A minibinder against an MBL fold metallo-hydrolase

The target is an MBL fold metallo-hydrolase from the Terrabacteria group.

Target sequence: MSDRREELRTPHPPASAEFGHVVPGGPAHRYPPSGPVDVRKFTVGRYDNNVYVLASGGQALIVDGAAEPARIISEAEGLDVVGIVQTHGHHDHVGALHALVEMLDVPVLAHPGDPMPVAAEVLRDGQRLVVGSAVIEVLHTPGHTPGSVCFHVEGFLVSGDTLFPGGPGNTRGDRTDFDRIMESLDRLFRLPDETRVLPGHGLDTTLARERPYLEVWRARGW

Starting binder: SFFVYMQPIISKLLDLDKPEEEVLKNLLEELEKRGITDEDLIEEIVEYAEDYLMAYRIVKRNR

Predicted starting complex, target first:
Amino acid sequence: MSDRREELRTPHPPASAEFGHVVPGGPAHRYPPSGPVDVRKFTVGRYDNNVYVLASGGQALIVDGAAEPARIISEAEGLDVVGIVQTHGHHDHVGALHALVEMLDVPVLAHPGDPMPVAAEVLRDGQRLVVGSAVIEVLHTPGHTPGSVCFHVEGFLVSGDTLFPGGPGNTRGDRTDFDRIMESLDRLFRLPDETRVLPGHGLDTTLARERPYLEVWRARGW
Amino acid sequence: SFFVYMQPIISKLLDLDKPEEEVLKNLLEELEKRGITDEDLIEEIVEYAEDYLMAYRIVKRNR
């Protein structure tokens, strides 16, 4: 629902091993390795939330405990899950957190700008999270929510609801939040062009594919 | 949603040592005793409970 605007934009790249095309309830997509990290993508819940598992050296982080804790646990089976990290605090992204904390007994980490339904350790801009041999950088990218973050690891940007194919995340007509998300995008677009953008809903994109439209979005105001 | 904040209460009602059918039956009885009669809410609670029980089984088989 909140992403209907995104579906009316430019065509997505075709489905391929690099572009994370998954169907609801379908098999997880496994990306080709990029540096030390192994990424899996699948969808859960009534809002088709994308959940990512970031793995390296047998350790893993779960990105967004959104829904269906059983599915999330099964996709991380065989890995040493060391934490659950949240892109933001909207209700559709947090619905499995209570069950996951009880079942896995691992920390939840989130930016304090967004309340969480469970106790959470703090994520801060520029923080580095170590998973096996991978180093994941936290980027605070407010606008969609005050506590929105992205996770950058070589070749991948897990963007939550900050950047989608065809535009920024919804700021619900609030001009201040729109200006804020555009400032956040300016920071993200300093990353290498080939960076794969893995959003909280729907298909992937790259910074290269989206860069030509940044000023179009800024002028459009949404 | 408000439902997310009900989840800790729901999980406490699930006796993980019992067969799933018995756990779900007891859950429905507890919801009735507490005056929860909204069919859409009951369906959401039951779906959560079923998934919670499945998650527990996966974790238990790996220990």

All structures and shifts in binding described here are computed, not measured.

The first mutant carries E47D and D51E, and predicted affinity is essentially unchanged. Shortening residue 47, on binder helix 3, removes its salt bridge to target R46. The longer E51 keeps the hydrogen bond to the backbone of target A70 and still lies against E68 and P69, but brings its negative charge near E68. The starting design remains the parent, the best design so far, from which each mutant is made.

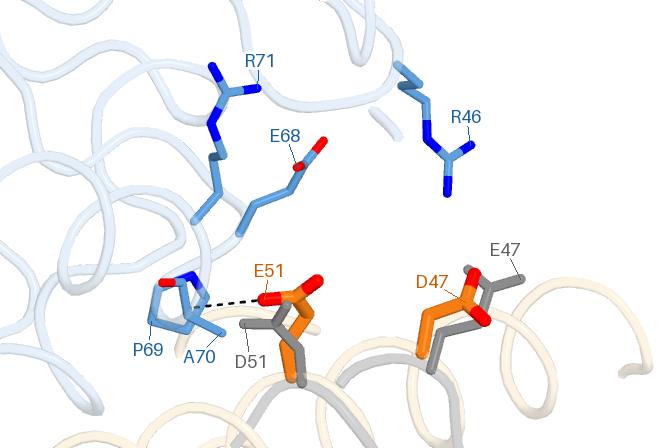
D51E and E47D, with old side chains in gray, new ones in orange, and target R46, E68, P69 and A70 in blue. Here and below, any dashes link polar atoms that lie close in one sampled model; the text goes by what most predictions agree on, which may be fewer bonds.

With V4A, P8H, E44D and N62R, predicted affinity decreases sharply. In the parent, V4 and P8 of helix 1 rest on target P117 and H98, E44 grazes target R46, and N62 hydrogen-bonds to target E77. The mutant cannot be placed reliably on the target, so the fate of these contacts is unknown.

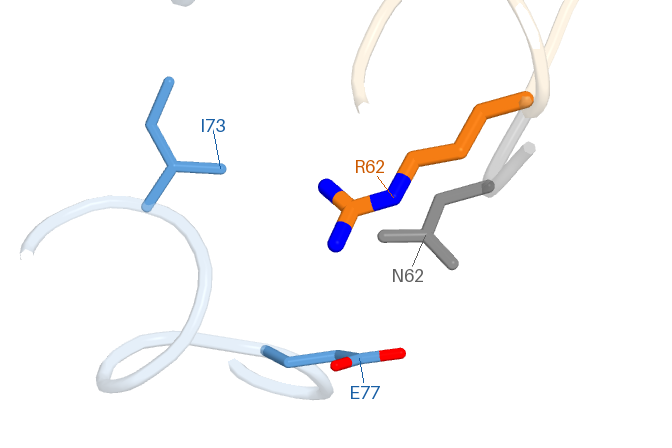
N62R beside target I73 and E77.

D51Y with A55V also brings a large decrease in predicted affinity. The parent's D51 and A55 both sit against target P69 and A70. Larger side chains may not fit there, although no dependable model of the complex emerges to show it.

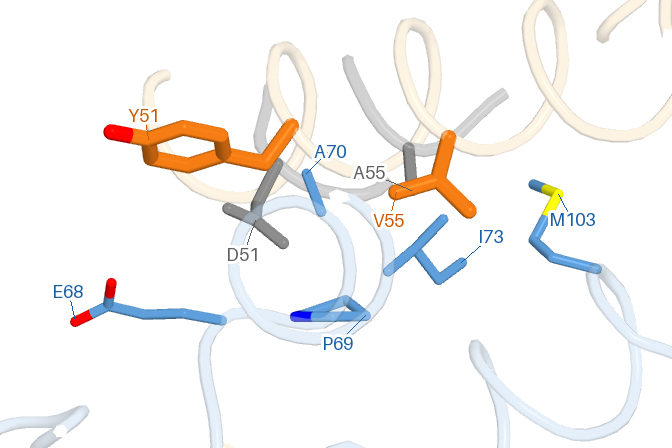
D51Y and A55V with target E68, P69, A70 and M103.

Pairing P8H with I36V decreases predicted affinity steeply and leaves the binding mode uncertain. Binder I36 is a loop residue with no lasting target contact. Suspicion therefore falls on replacing the compact proline against target H98, though that change is not tested alone.

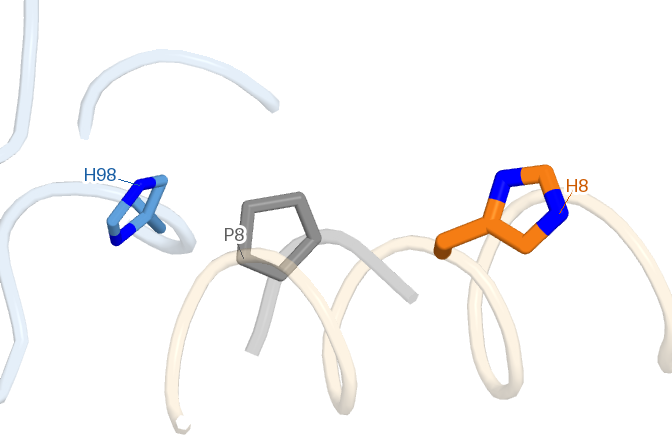
P8H next to target H98.

For Y48A and N62E, predicted affinity again decreases greatly. Alanine removes a ring that brushes target G95, H98 and A99, while glutamate puts an acid where N62 hydrogen-bonds to target E77. Lost cover and charge repulsion are both plausible, but the mutant's position is unresolved.

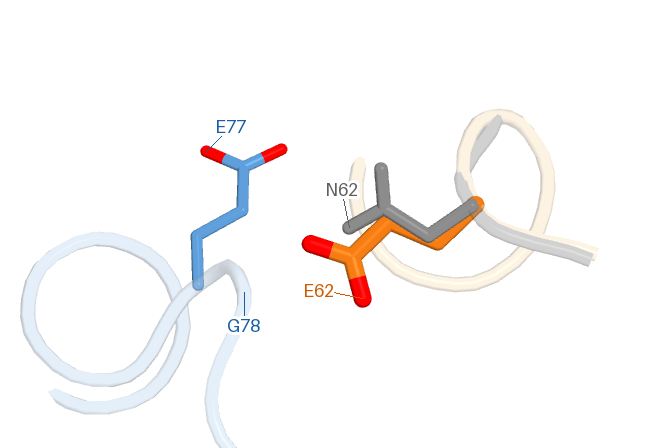
N62E near target E77 and G78.

The combination of P8H, M54V, I58W and R61Y gives a large decrease in predicted affinity. In the parent, M54 and I58 cover target A70, and R61 forms a salt bridge with target E77. Tyrosine cannot supply that charge and tryptophan may crowd the site, but without a trustworthy structure these remain inferences.

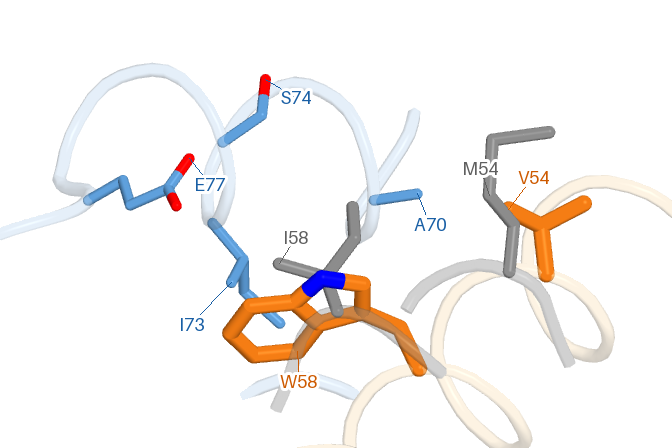
I58W and M54V with target A70, I73, S74 and E77.

P8L and D51F together decrease predicted affinity severely, and the binder finds no clear placement. The changes add nonpolar bulk where the parent meets target H98 and the E68 to A70 stretch. Phenylalanine also has no side-chain oxygen to accept a hydrogen bond from the target backbone.

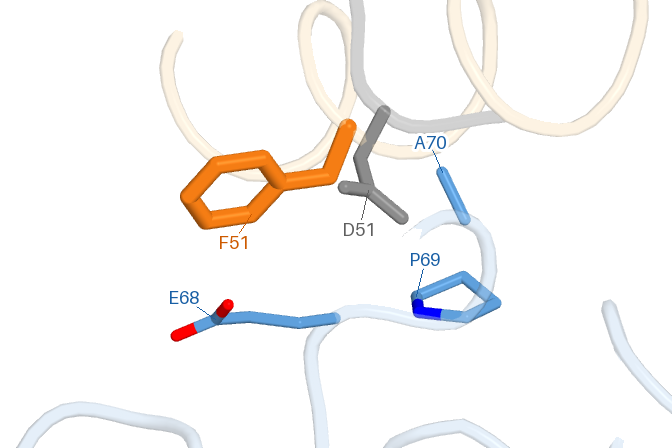
D51F beside target E68, P69 and A70.

With V4I and I9E, predicted affinity increases. Binder V4 rests only on target P117, whereas isoleucine, one carbon larger, also reaches H91 and G95. Residue 9 has no steady target contact before or after, so fuller packing at position 4 is the likelier explanation, though the changes are not separated. This mutant becomes the parent.

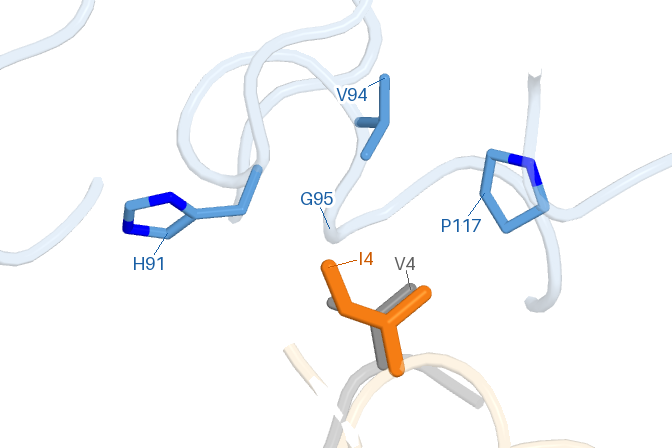
V4I among target H91, V94, G95 and P117.

S11P, Y48M, Y52F and M54S produce a steep decrease in predicted affinity, with no reliable complex. The parent's Y48 and M54 lie against target A99 and A70, respectively, and Y52 hydrogen-bonds to target E102. Phenylalanine lacks the hydroxyl for that bond, serine offers less packing surface, and a new proline may distort helix 1.

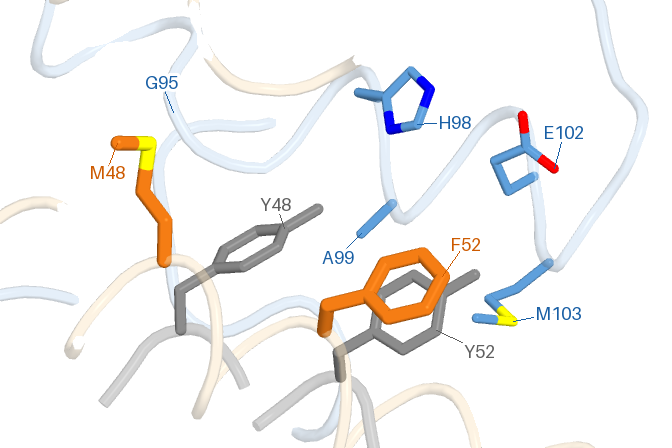
Y52F and Y48M with target H98, A99, E102 and M103.

When I4K, P8H, M54E and N62R are combined, predicted affinity decreases greatly. K4 touches target V94 and P117 but gives up H91 and G95. H8 and E54 retain their predecessors' partners, and R62 forms a salt bridge with target E77. Elsewhere, binder Q7 and Y48 lose their packing against target H98 and A99, suggesting a looser fit that the new ion pair does not offset.

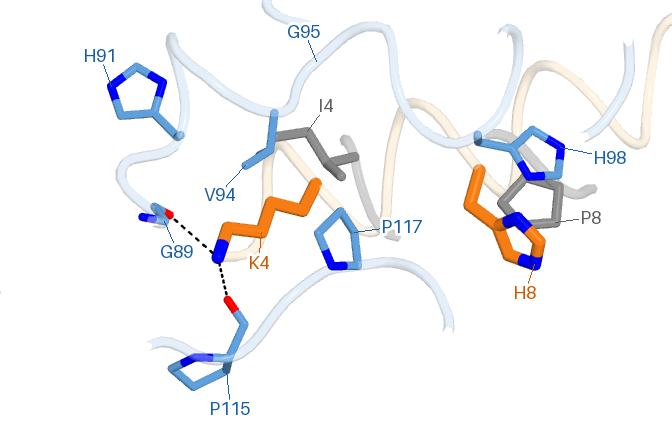
I4K and P8H with target H91, V94, H98 and P117.

Q7L with Y52H decreases predicted affinity sharply. In the parent, Q7 hydrogen-bonds to the backbone of target G95, which a leucine side chain cannot do. Histidine may also be too short to span target A99, E102 and M103 as Y52 does. The model is too uncertain to confirm either idea.

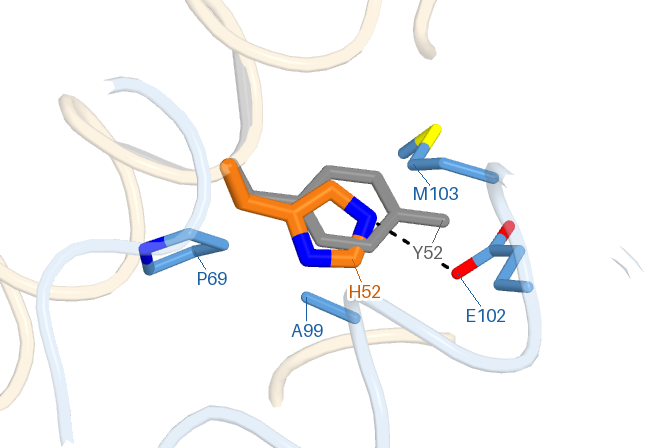
Y52H beside target A99, E102 and M103.

The mutant bearing P8Y, Y48W, D51N and M54F shows a large decrease in predicted affinity and no settled orientation. Larger rings replace the side chains facing target H98, A99 and A70, so crowding is possible. Its effect cannot be distinguished from that of neutralizing binder D51.

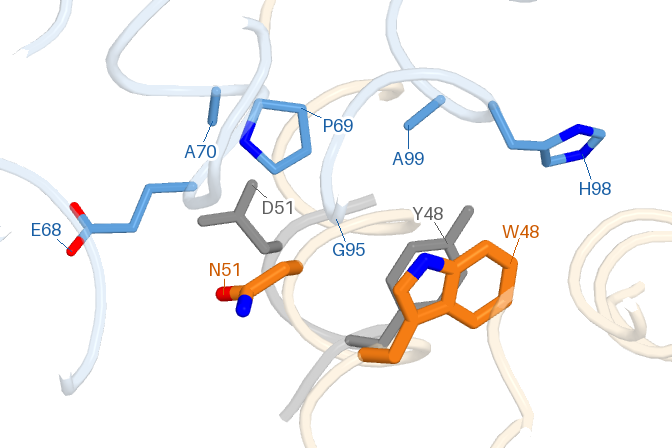
D51N and Y48W with target E68, P69, A70, H98 and A99.

F2K and F3L together increase predicted affinity. Neither position, near the start of binder helix 1, holds a steady target contact in either design. The changes reduce aromatic surface and add a charge, but the contacts do not explain the gain. Both pass into the new parent.

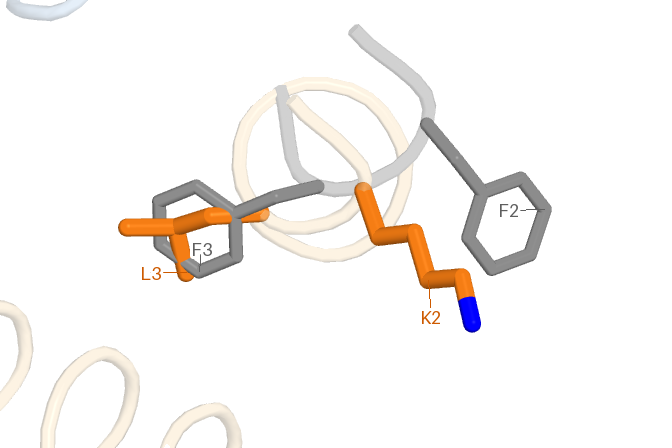
F2K and F3L, with no target residue near enough to draw.

With Y5R, D15E, E39P and E50K, predicted affinity increases again. Y5 only grazes target H91, and none of the new side chains engages the target steadily. Binder I4 regains packing against target G95, while D51 comes near the like charge of target E68. The benefit may be indirect, perhaps through proline stabilizing the start of helix 3 or through altered surface charge. All four changes are carried forward.

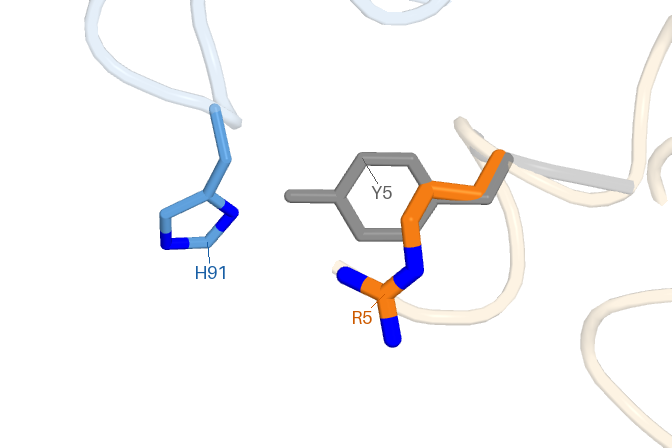
Y5R near target H91.

I4R and D51G cause a large decrease in predicted affinity. R4 hydrogen-bonds to target H91, including its backbone, but abandons G95 and P117. G51 loses the bond to the target A70 backbone and only skims the surface. Binder Y48 and A55 also lose packing against target A99 and M103, so the new polar contacts appear to be poor compensation.

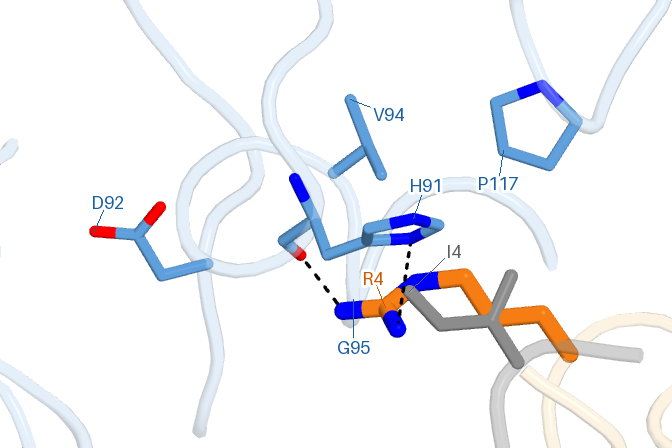
I4R among target H91, V94, G95 and P117.

For D51T with I58N, predicted affinity decreases steeply, and the complex is poorly defined. Branched threonine may not reproduce the bond from D51 to the target backbone. Asparagine puts a polar amide where I58 covers the nonpolar target residues A70 and I73.

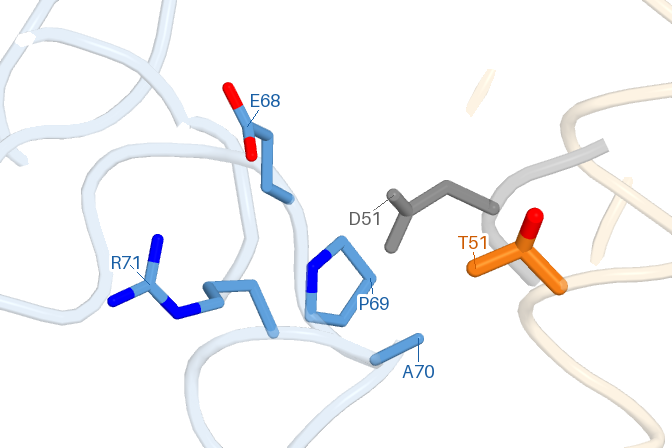
D51T beside target E68, P69, A70 and R71.

Combining I58N with E44Q instead also decreases predicted affinity greatly. Residue 44 just brushes target R46 in either form, which points toward position 58. N58 gains a hydrogen bond to the backbone of target A70 but loses the packing against A70 and I73, and the salt bridge from binder R61 to target E77 disappears. Nonpolar cover seems worth more here than the added bond.

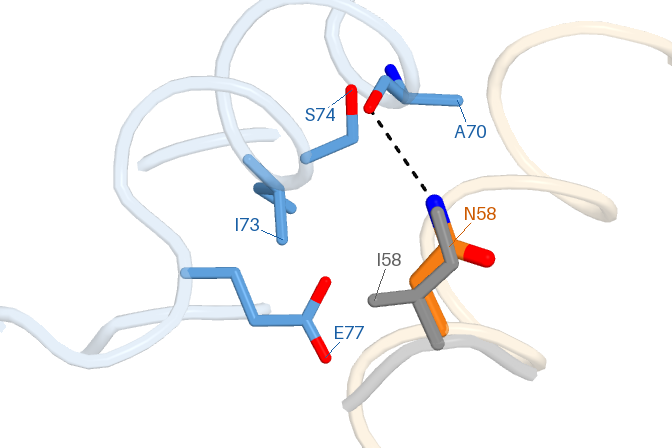
I58N with target A70, I73, S74 and E77.

E43D, D51E, Y52R and A55S yield a sharp decrease in predicted affinity, with no credible binding geometry. Binder residue 43 has no steady target contact in the parent, and D51E is tolerated in the first mutant. The likelier causes are thus the charge and polarity introduced where Y52 and A55 meet target M103 and its nonpolar neighbors.

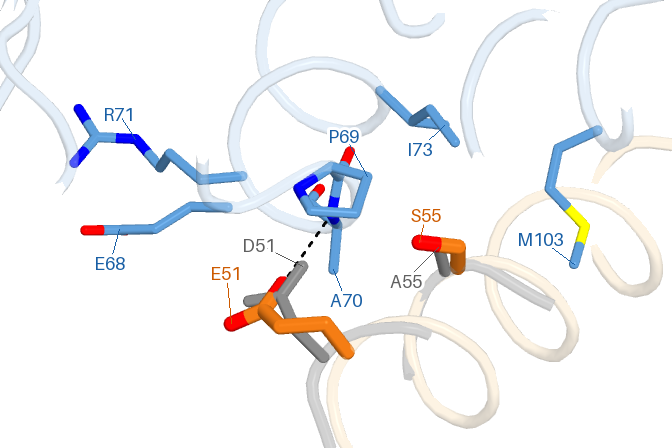
D51E and A55S with target E68, P69, A70 and M103.

The best design carries F2K, F3L, V4I, Y5R, I9E, D15E, E39P and E50K. Its predicted affinity is far above that of the starting binder, and its interface is modelled with confidence.

Final binder: SKLIRMQPEISKLLELDKPEEEVLKNLLEELEKRGITDPDLIEEIVEYAKDYLMAYRIVKRNR

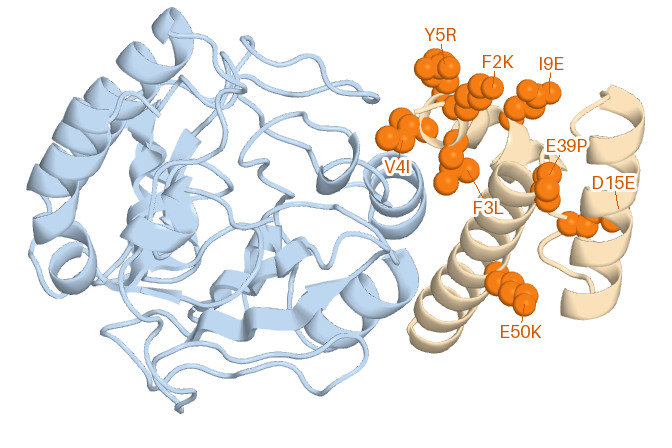
The final complex, with the target in pale blue, the binder in pale orange, and side chains that differ from the start as orange spheres.

The predictions favor a binder that meets this target with helices 1 and 3. On helix 1, they favor isoleucine at position 4 against target H91, G95 and P117, with Q7 bonding to the target G95 backbone and compact P8 and S11 beside target H98. On helix 3, they favor an acid at 51 to bond to the target A70 backbone, and tyrosines at 48 and 52 over target A99, the latter also bonding to E102. A small A55, with M54, Y56, I58 and V59, covers the target's nonpolar patch of P69, A70, I73 and M103. Binder R61 and N62 supply a positive charge and a hydrogen bond to target E77, whereas the salt bridge from binder E47 appears dispensable.

The predictions disfavor mutants with a positive charge at 4, larger residues at 8, aromatics or glycine at 51, replacements for Y52, or polar side chains at 55 and 58, although each of these appears only alongside other changes. They favor preserving the existing contacts, extending nonpolar packing modestly, and varying positions outside the interface.